Side-chain swaps in a minibinder against a MarR family regulator

The starting design is a 65-residue helical minibinder that sits against a patch of strands, helices and loops on its target, a DNA-binding MarR family transcriptional regulator. All structures and outcomes here come from comparing predicted complexes, and none is measured.

Target: MDDELLWGGVIALHARVEQRLSTALQRQHGLGLSEYRALGHLALATASGLRMQELAAQVGLNQSSTTRLAARLIAAGFAFRDLCPDDKRGVYTVITDAGRTRHAEARGTYGDTLGAALADAAADPELGIFATALRTSLLKDAGPPSPASSPTAPQAAGS

Starting design: MTREEAIEIMARYHRLSERDLLRMLESLGGGFSEAEAREIIAEARRRVAGYPEAYQEQLIREAAQ

This is the structural model for those sequences.
């Protein structure tokens, strides 16, 4: 198996899609890609927000990078630090109303750009094989969602 | 926490809306009534308005740490 070739294709696909997303968010909203993703996680958190370790895990960054990311969000007015939580659970990052608004405004750009980037990758002479293979593999893996029900006739109830 | 401590914290976050400052102050657990909280926020904003612009920017950077 040629794992190096496979992995190189995945890396190239990922890099191309990430660059498109980053460029579109920055150009249309003045917002970094990691900032957009962090705001999304913070918006879904409870009112108490997220601890630094939780935010780091969700955005897939190490703690020092996540600390700098949180600092940028706070400086922009999109988050604040809960400095004195009720207990010993540590310091939380909490989204502001401005942060929720900025994320909501950017969400269409993110979704439209992602869809276009994946469609372009599927048509790309070098990336199309990887984009198509991932979709085909995911459909096979997700395909048995099991049809607990018979695949012979799609149940109308499919629900 | 004391009123003065709360004012100093709110001054560091002087760019936030009043609604977010009220949420933040409530989460800090100081026990302030809504009226007291609004007075604390107003006083913080008055102090910041009197600071040199460079110091206002320094407060934003300190809050971000």
């Amino acid at each position: 198996m040629d794992d190096e070739l496979l992995w190189g294709g995945v890396i190239a696909l990922h890099a191309r899609v990430e660059q498109r997303l980053s460029t579109a968010l920055q150009r249309q909203h003045g917002l970094g890609l990691s900032e957009y993703r962090a705001l999304g996680h913070l918006a879904l958190a409870t009112a108490s927000g997220l601890r630094m370790q939780e935010l780091a895990a969700q955005v897939g960054l190490n703690q020092s990078s996540t600390t700098r990311l949180a600092a940028r969000l706070i400086a922009a007015g999109f988050a604040f630090r809960d400095l004195c939580p009720d207990d010993k659970r540590g310091v939380y990052t909490v989204i502001t109303d401005a942060g929720r608004t900025r994320h909501a405004e950017a969400r269409g750009t993110y979704g439209d750009t992602l869809g276009a980037a994946l469609a372009d990758a599927a048509a790309d002479p070098e990336l199309g094989i990887f984009a198509t293979a991932l979709r085909t593999s995911l459909l096979k893996d997700a395909g048995p969602p099991s049809p607990a029900s018979s695949p012979t006739a799609p149940q109308a109830a499919g629900s | 926490m004391t009123r003065e401590e709360a004012i100093e914290i709110m001054a560091r976050y002087h760019r936030l809306s009043e609604r977010d400052l009220l949420r933040m102050l409530e989460s800090l657990g100081g026990g302030f009534s809504e009226a007291e909280a609004r007075e604390i926020i107003a006083e913080a904003r008055r102090r910041v308005a009197g600071y040199p612009e460079a110091y206002q920017e320094q407060l934003i950077r300190e809050a971000a740490q």

The binder's second helix supplies much of the contact: its Arg19 and Asp20 meet target Asp97, and its Met24 lies on target Phe80. Binder Tyr13 and Leu16 also reach that ring, while Ile60 and Ala64 in the binder's fourth helix rest against target Ala75. Each step swaps binder residues in the baseline, the best design so far.

Q: Step 1 is p.Gln65Tyr, at the binder's C terminus, where glutamine grazes target Arg81. What does a ring do there?

A: The ranking is about level, and Gln65 stays. Tyrosine only brushes target Ala71 and Arg81, probably burying too little surface to matter.

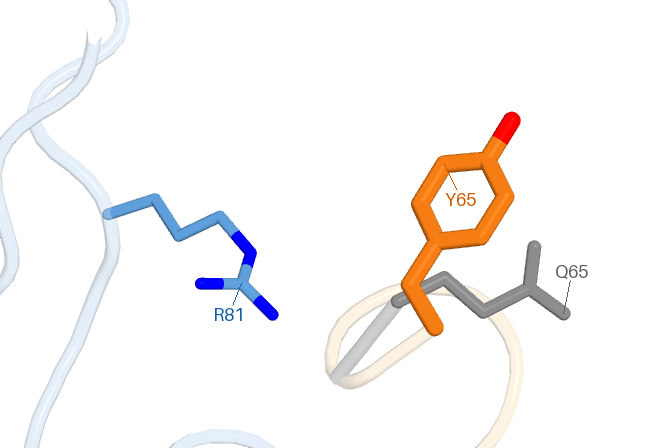
The p.Gln65Tyr swap beside target Arg81, with the old side chain gray, the new one orange and the target blue. In every panel, a dashed line is a polar contact in that particular model; the text counts only contacts that most of the models share.

Q: Step 2 is p.Ser27His. This second-helix serine makes only glancing contact with target Phe80, Asp82 and Cys84. How does histidine compare?

A: It ranks far better and enters the baseline. His27 packs against target Phe80 and Asp82 and hydrogen-bonds to the latter, while binder Tyr13 gains contact with target Ile74 and a hydrogen bond to the target's Arg81 backbone. The imidazole likely fills space that serine left open while giving the carboxylate a polar partner.

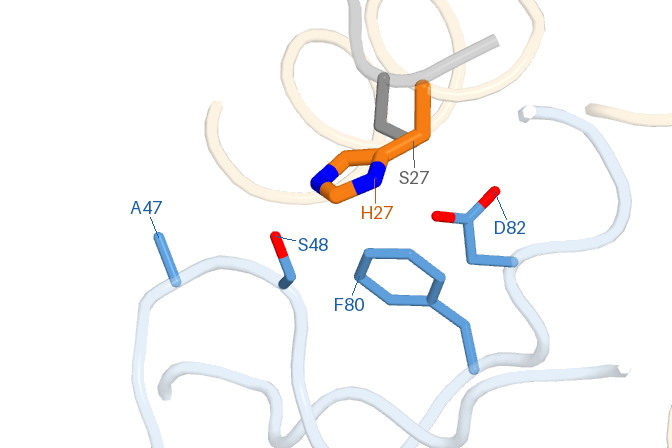
The p.Ser27His swap with target Ser48, Phe80 and Asp82.

Q: Step 3 is p.Arg19Ala/p.Leu28Ala/p.Ala64Leu. Arg19 forms a salt bridge with target Asp97, Leu28 touches target Cys84, and Ala64 nestles against target Ala71, Ile74 and Ala75. What follows?

A: The calculation strongly disfavors the set, which is dropped. The binder cannot be placed reliably, so its new contacts are unknown. A lost charge pair, lost packing or crowding by Leu64 could each contribute.

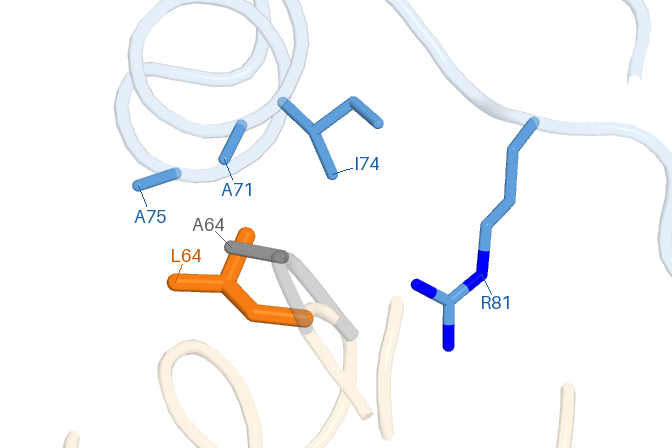
The p.Ala64Leu swap with target Ala71, Ile74, Ala75 and Arg81.

Q: Step 4 is p.Arg15Met/p.Leu28Ile/p.Gly29Phe. Loop residue Arg15 hydrogen-bonds to the target's Ala75 backbone and touches its Ala76, Leu28 meets target Cys84, and Gly29 has no lasting partner. How does this rank?

A: It ranks better, and all three swaps carry forward. Met15 lies on target Ile74 and Ala75, Ile28 on target Phe80 and Leu83, and Phe29 finds no regular contact. Binder Asp20 gains a hydrogen bond to the target's Ala98 backbone, while binder Arg23 loses one to target Ile95. Nonpolar packing plausibly helps, but this step credits no single swap.

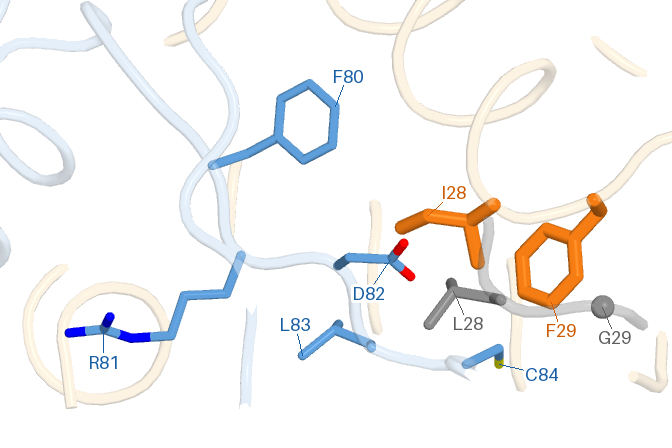
The p.Leu28Ile/p.Gly29Phe swaps with target Phe80, Leu83 and Cys84.

Q: Step 5 is p.Arg23Asp. This second-helix arginine now forms a salt bridge with target Asp97. What does reversing its charge do?

A: The variant ranks far worse, with no dependable placement, so Arg23 stays. A carboxylate here would probably be repelled by target Asp97, which already has binder Asp20 close by.

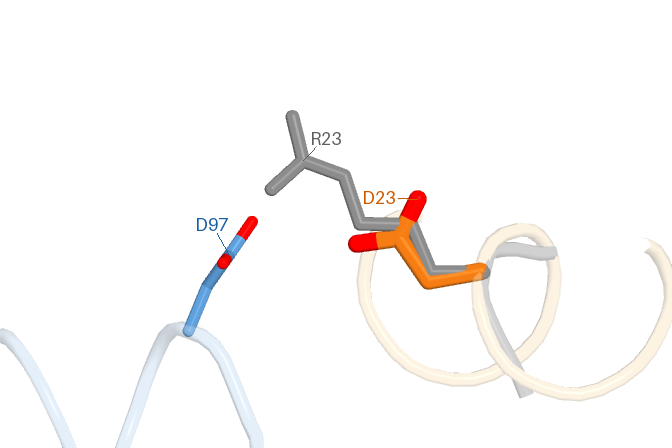
The p.Arg23Asp swap, overlaid on the baseline pose, with target Asp97.

Q: Step 6 is p.Asp20Phe/p.Arg23Ala/p.His27Met. Asp20 hydrogen-bonds to the backbone of target Asp97 and Ala98, Arg23 pairs with target Asp97, and His27 sits among target Ser48, Phe80, Asp82 and Val94. How do nonpolar replacements fare?

A: They are heavily disfavored and not kept. No trustworthy complex emerges, perhaps because none of the new side chains can make the polar interactions of the old ones.

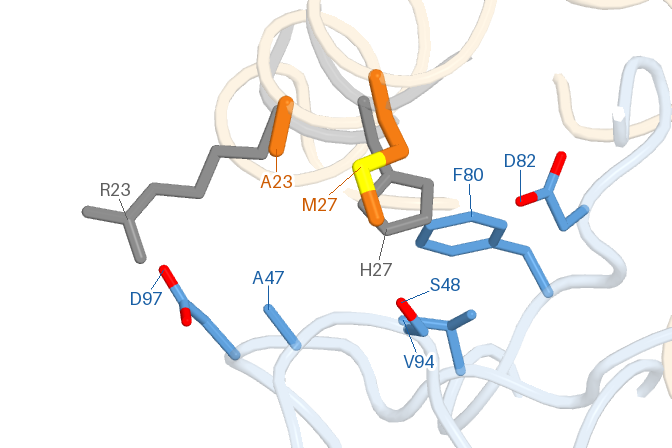
The p.Arg23Ala/p.His27Met swaps, overlaid on the baseline pose, with target Phe80, Asp82 and Asp97.

Q: Step 7 is p.Arg23Ala/p.Met24His/p.Ala64Leu. Arg23 faces target Asp97, Met24 covers target Phe80, and Ala64 meets target Ala71 and Ile74. What is the result?

A: The baseline holds, as this variant ranks much worse and its position is uncertain. Histidine may be too polar for methionine's place, or leucine too large for alanine's, but the effects cannot be separated.

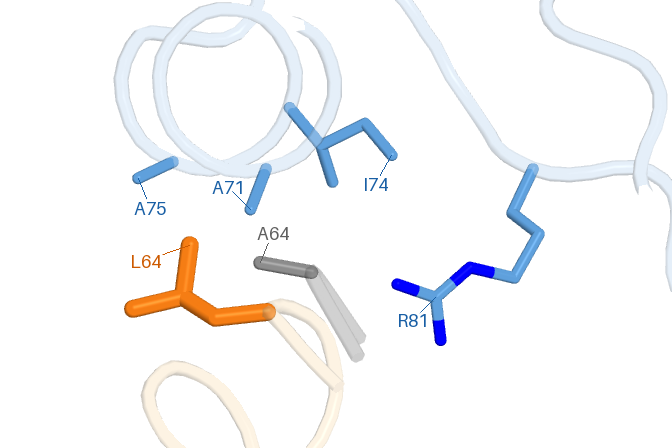
The p.Ala64Leu swap beside target Ala71, Ile74 and Ala75.

Q: Step 8 is p.Asp20Leu alone. The aspartate lies against target Thr96 and hydrogen-bonds to the target backbone at Asp97 and Ala98, despite the nearby like charge. How does a neutral side chain compare?

A: Leucine is strongly disfavored, leaving no reliable pose, and Asp20 remains. Backbone NH groups at the start of a helix need hydrogen-bond acceptors, and leucine offers none. That loss likely outweighs any relief of repulsion.

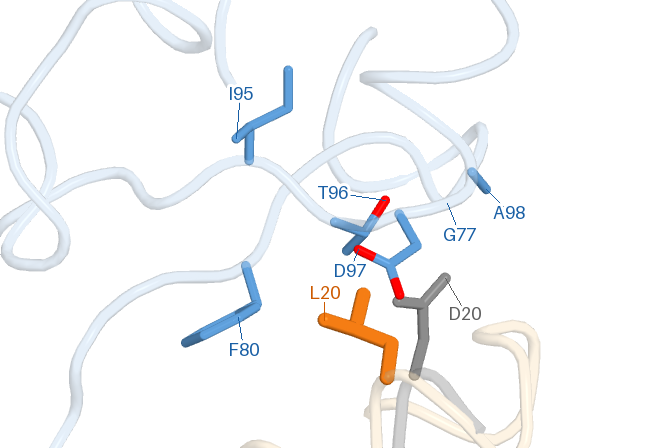
The p.Asp20Leu swap, overlaid on the baseline pose, with target Thr96, Asp97 and Ala98.

Q: Step 9 is p.Phe29Gly, restoring the original residue at a loop position with no stable target contact. What happens?

A: The calculation favors it, and Gly29 joins the baseline. Contacts do not explain this: glycine gains none, binder Ile9 and Ile28 leave target Leu83, and Ile28 also leaves target Phe80. Glycine may suit the turn after the second helix. The gain in step 4 thus appears to belong to Met15, Ile28 or both.

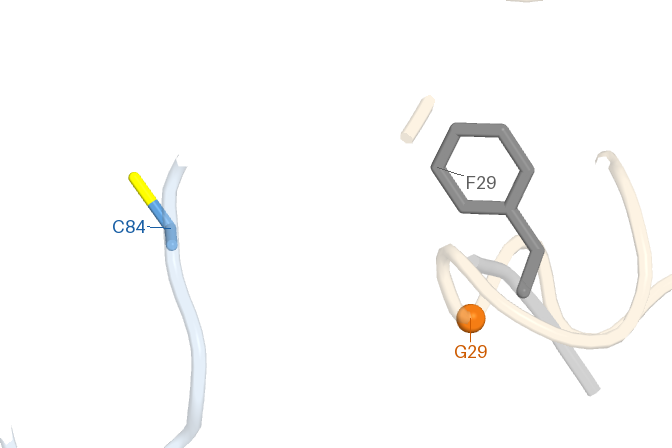
The p.Phe29Gly swap with target Cys84.

Q: Step 10 is p.Met24Arg/p.His27Phe/p.Gln65Arg. Met24 and His27 share target Phe80, His27 hydrogen-bonds to target Asp82, and Gln65 now has a backbone hydrogen bond with target Arg81. Where does this land?

A: It ranks far worse and is discarded, with no credible docking. Phenylalanine cannot replace histidine's hydrogen bond, and the added positive charges may sit poorly near target Phe80 and Arg81.

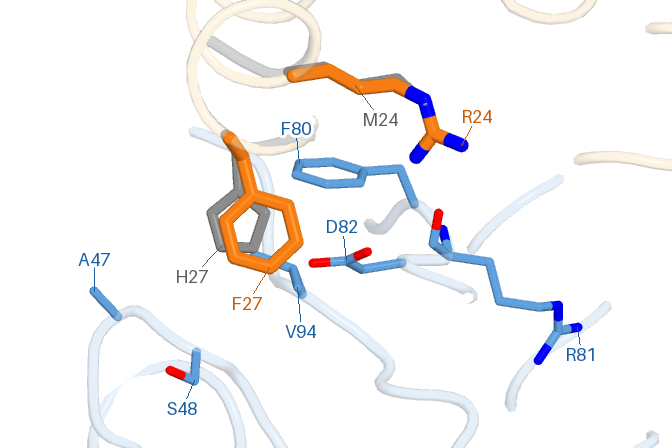
The p.Met24Arg/p.His27Phe swaps, overlaid on the baseline pose, with target Phe80, Arg81 and Asp82.

Q: Step 11 is p.Asp20Glu/p.Met24Leu/p.His27Ser. Asp20 holds the target backbone at Asp97 and Ala98, Met24 touches target Phe80, and His27 bonds to target Asp82. How is this set judged?

A: It is sharply disfavored, the pose is unresolved, and nothing carries forward. Undoing step 2 probably costs something, and glutamate's extra length may misplace the carboxylate.

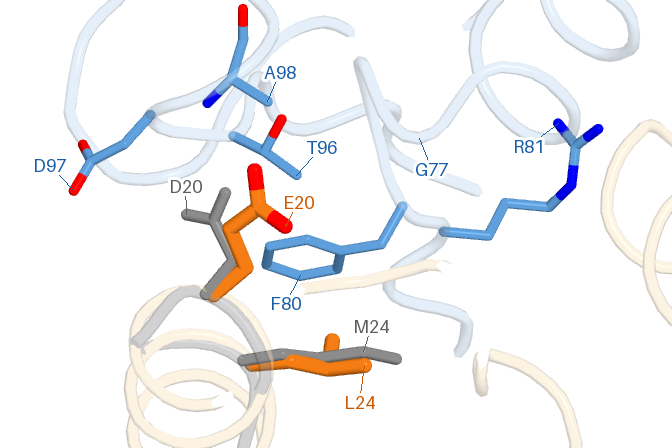
The p.Asp20Glu/p.Met24Leu swaps, overlaid on the baseline pose, with target Phe80, Asp97 and Ala98.

Q: Step 12 is p.Asp20Asn/p.Arg23Lys/p.Ala64Glu. Asp20 and Arg23 both contact target Asp97, while Ala64 abuts target Ala71 and Ile74. What is the effect?

A: The ranking is much worse, without a convincing complex, so the baseline stands. Glu64 would bring charge and bulk to a nonpolar spot, though the two milder swaps may share the blame.

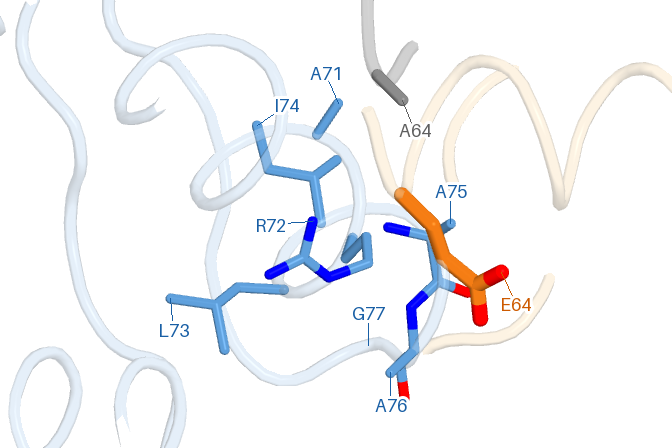
The p.Ala64Glu swap, overlaid on the baseline pose, with target Ala71, Ile74 and Ala75.

Q: Step 13 is p.Tyr13Met/p.Met24Phe/p.Ala64Met. First-helix Tyr13 touches target Ile74 and Phe80 and hydrogen-bonds to the target's Arg81 backbone. Met24 meets target Phe80, and Ala64 target Ala71 and Ile74. How does this hydrophobic mix do?

A: The calculation strongly disfavors it and settles on no clear pose, so it is set aside. Loss of the tyrosine hydroxyl and crowding at binder positions 24 or 64 are plausible causes.

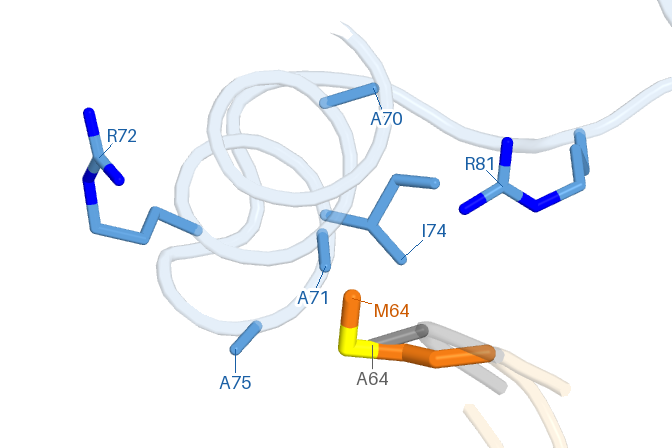
The p.Ala64Met swap, overlaid on the baseline pose, with target Ala71, Ile74 and Arg81.

Q: Step 14 is p.Arg19Glu/p.Ile60Gly/p.Gln65Glu. Arg19 pairs with target Asp97, Ile60 rests on target Ala75, and Gln65 has its backbone bond with target Arg81. What results?

A: This variant ranks far worse and is not adopted. Glu19 and Gly60 make no sustained contact, Glu65 only skims target Arg81, and binder Met15 leaves target Ile74. The cost may combine a lost salt bridge, lost packing and a helix loosened by glycine.

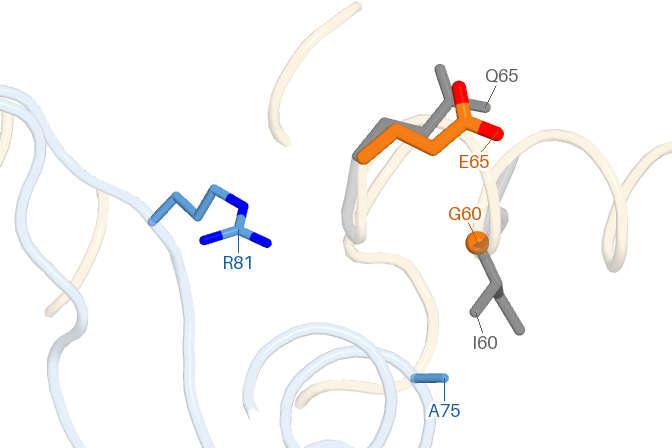
The p.Ile60Gly/p.Gln65Glu swaps with target Ala75 and Arg81.

Q: Step 15 is p.Met15Arg/p.His27Ser/p.Ile28Met. Met15 covers target Ile74 and Ala75, His27 lies among target Ser48, Phe80, Asp82 and Val94, and Ile28 now touches target Asp82. How does it compare?

A: It is heavily disfavored, leaving the baseline intact. Arg15 returns to the target's Ala75 backbone, and Met28 makes only faint contact. Ser27 hydrogen-bonds to target Asp82 but lacks histidine's packing, which suggests that the bond alone is insufficient, although the other swaps cloud the comparison.

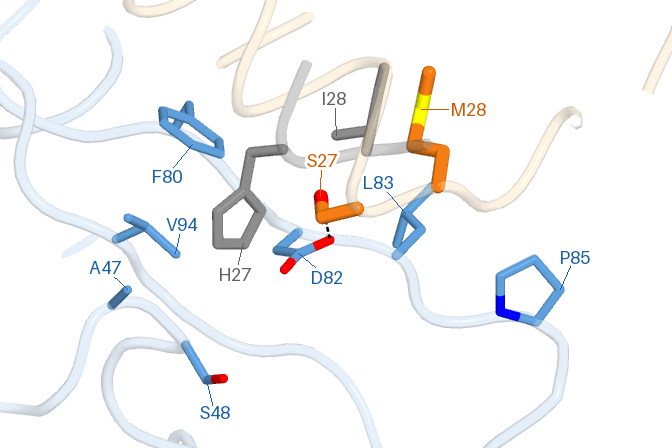
The p.His27Ser/p.Ile28Met swaps with target Phe80, Asp82, Leu83 and Val94.

Q: Step 16 is p.Arg23His. Arginine bridges to target Asp97 but also lies near the positive target Arg100. What does histidine change?

A: The ranking hardly moves, and Arg23 is retained. His23 packs against target Phe80 instead. The salt bridge seems replaceable, perhaps because new packing and reduced repulsion offset its loss.

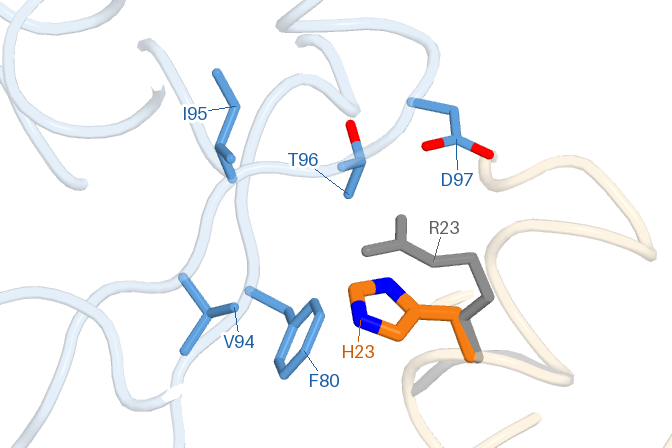
The p.Arg23His swap with target Phe80 and Asp97.

Q: Step 17 is p.Gln65Trp, at the terminal residue that has a backbone bond with target Arg81. How does a large aromatic fare?

A: The two rank about equally, so Gln65 stays. Tryptophan trades that bond for packing against target Thr67, Arg68 and Ala71. The exchange may be even, or a mobile chain end may contribute little either way.

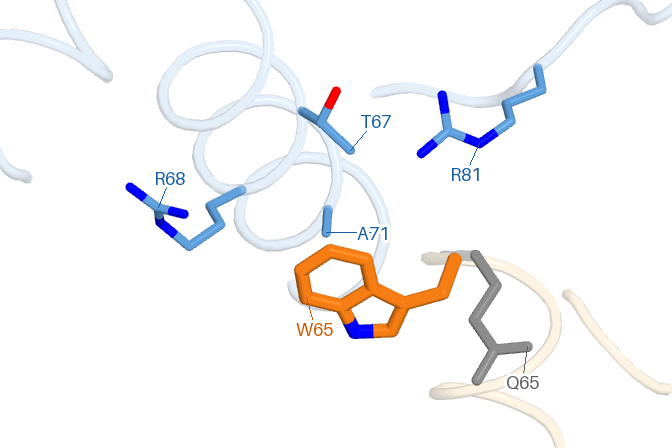
The p.Gln65Trp swap with target Thr67, Arg68, Ala71 and Arg81.

Q: Step 18 is p.His27Tyr. Histidine contacts target Ser48, Phe80 and Val94 and hydrogen-bonds to target Asp82. What does another polar ring do?

A: Tyrosine ranks far worse, and His27 is kept. It touches the same residues, but its hydrogen bond goes to the target's Ser48 backbone. The longer side chain probably overshoots target Asp82, leaving that carboxylate covered without its partner.

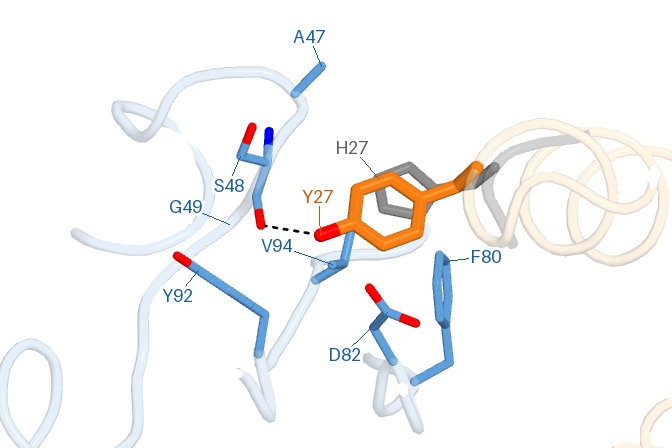
The p.His27Tyr swap with target Ser48, Phe80, Asp82 and Val94.

Q: Step 19 is p.Ile60Trp, where the fourth helix rests on target Ala75. What does added bulk do?

A: It is strongly disfavored by the calculation, and Ile60 stays. No reliable arrangement is found, possibly because the indole cannot fit between the binder and target helices.

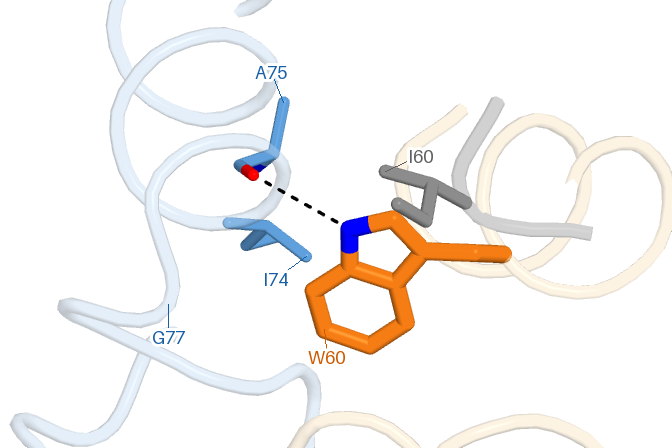
The p.Ile60Trp swap with target Ile74, Ala75 and Gly77.

The best design overall is the baseline from step 9, which carries p.Arg15Met/p.Ser27His/p.Leu28Ile. It ranks far better than the start, and its interface is predicted with confidence.

Final design: MTREEAIEIMARYHMLSERDLLRMLEHIGGGFSEAEAREIIAEARRRVAGYPEAYQEQLIREAAQ

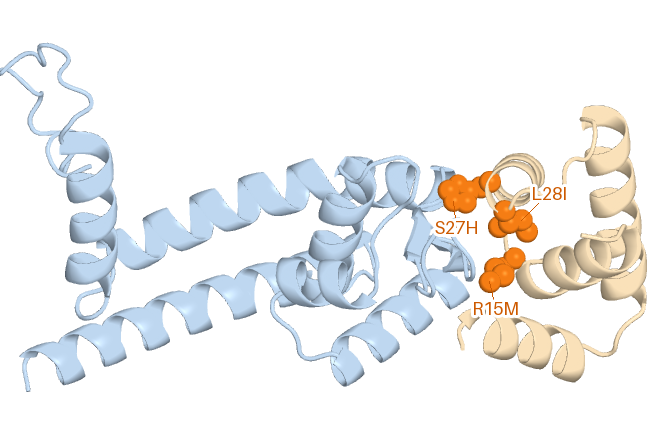
The whole final complex, with the target pale blue, the binder pale orange and side chains that differ from the start as orange spheres.

Against this target, the predictions most clearly favor two polar residues on the binder's second helix. Histidine at 27 both packs beside target Phe80 and hydrogen-bonds to target Asp82, and aspartate at 20 meets the target backbone at Asp97 and Ala98. Around them, binder Tyr13, Met15, Leu16, Met24, Ile28, Ile60 and a small Ala64 provide packing, and binder Arg19 pairs with target Asp97. Of this supporting group, only Ile60 is tested alone, and Leu16 is never varied.

Binder position 23 accepts arginine or histidine, position 29 prefers glycine to phenylalanine, and position 65 tolerates aromatics without gain. For predicted binding, the things to avoid are aspartate at 23, leucine at 20, serine or tyrosine at 27 and tryptophan at 60. Larger residues at 64 are also suspect, though they appear only alongside other swaps.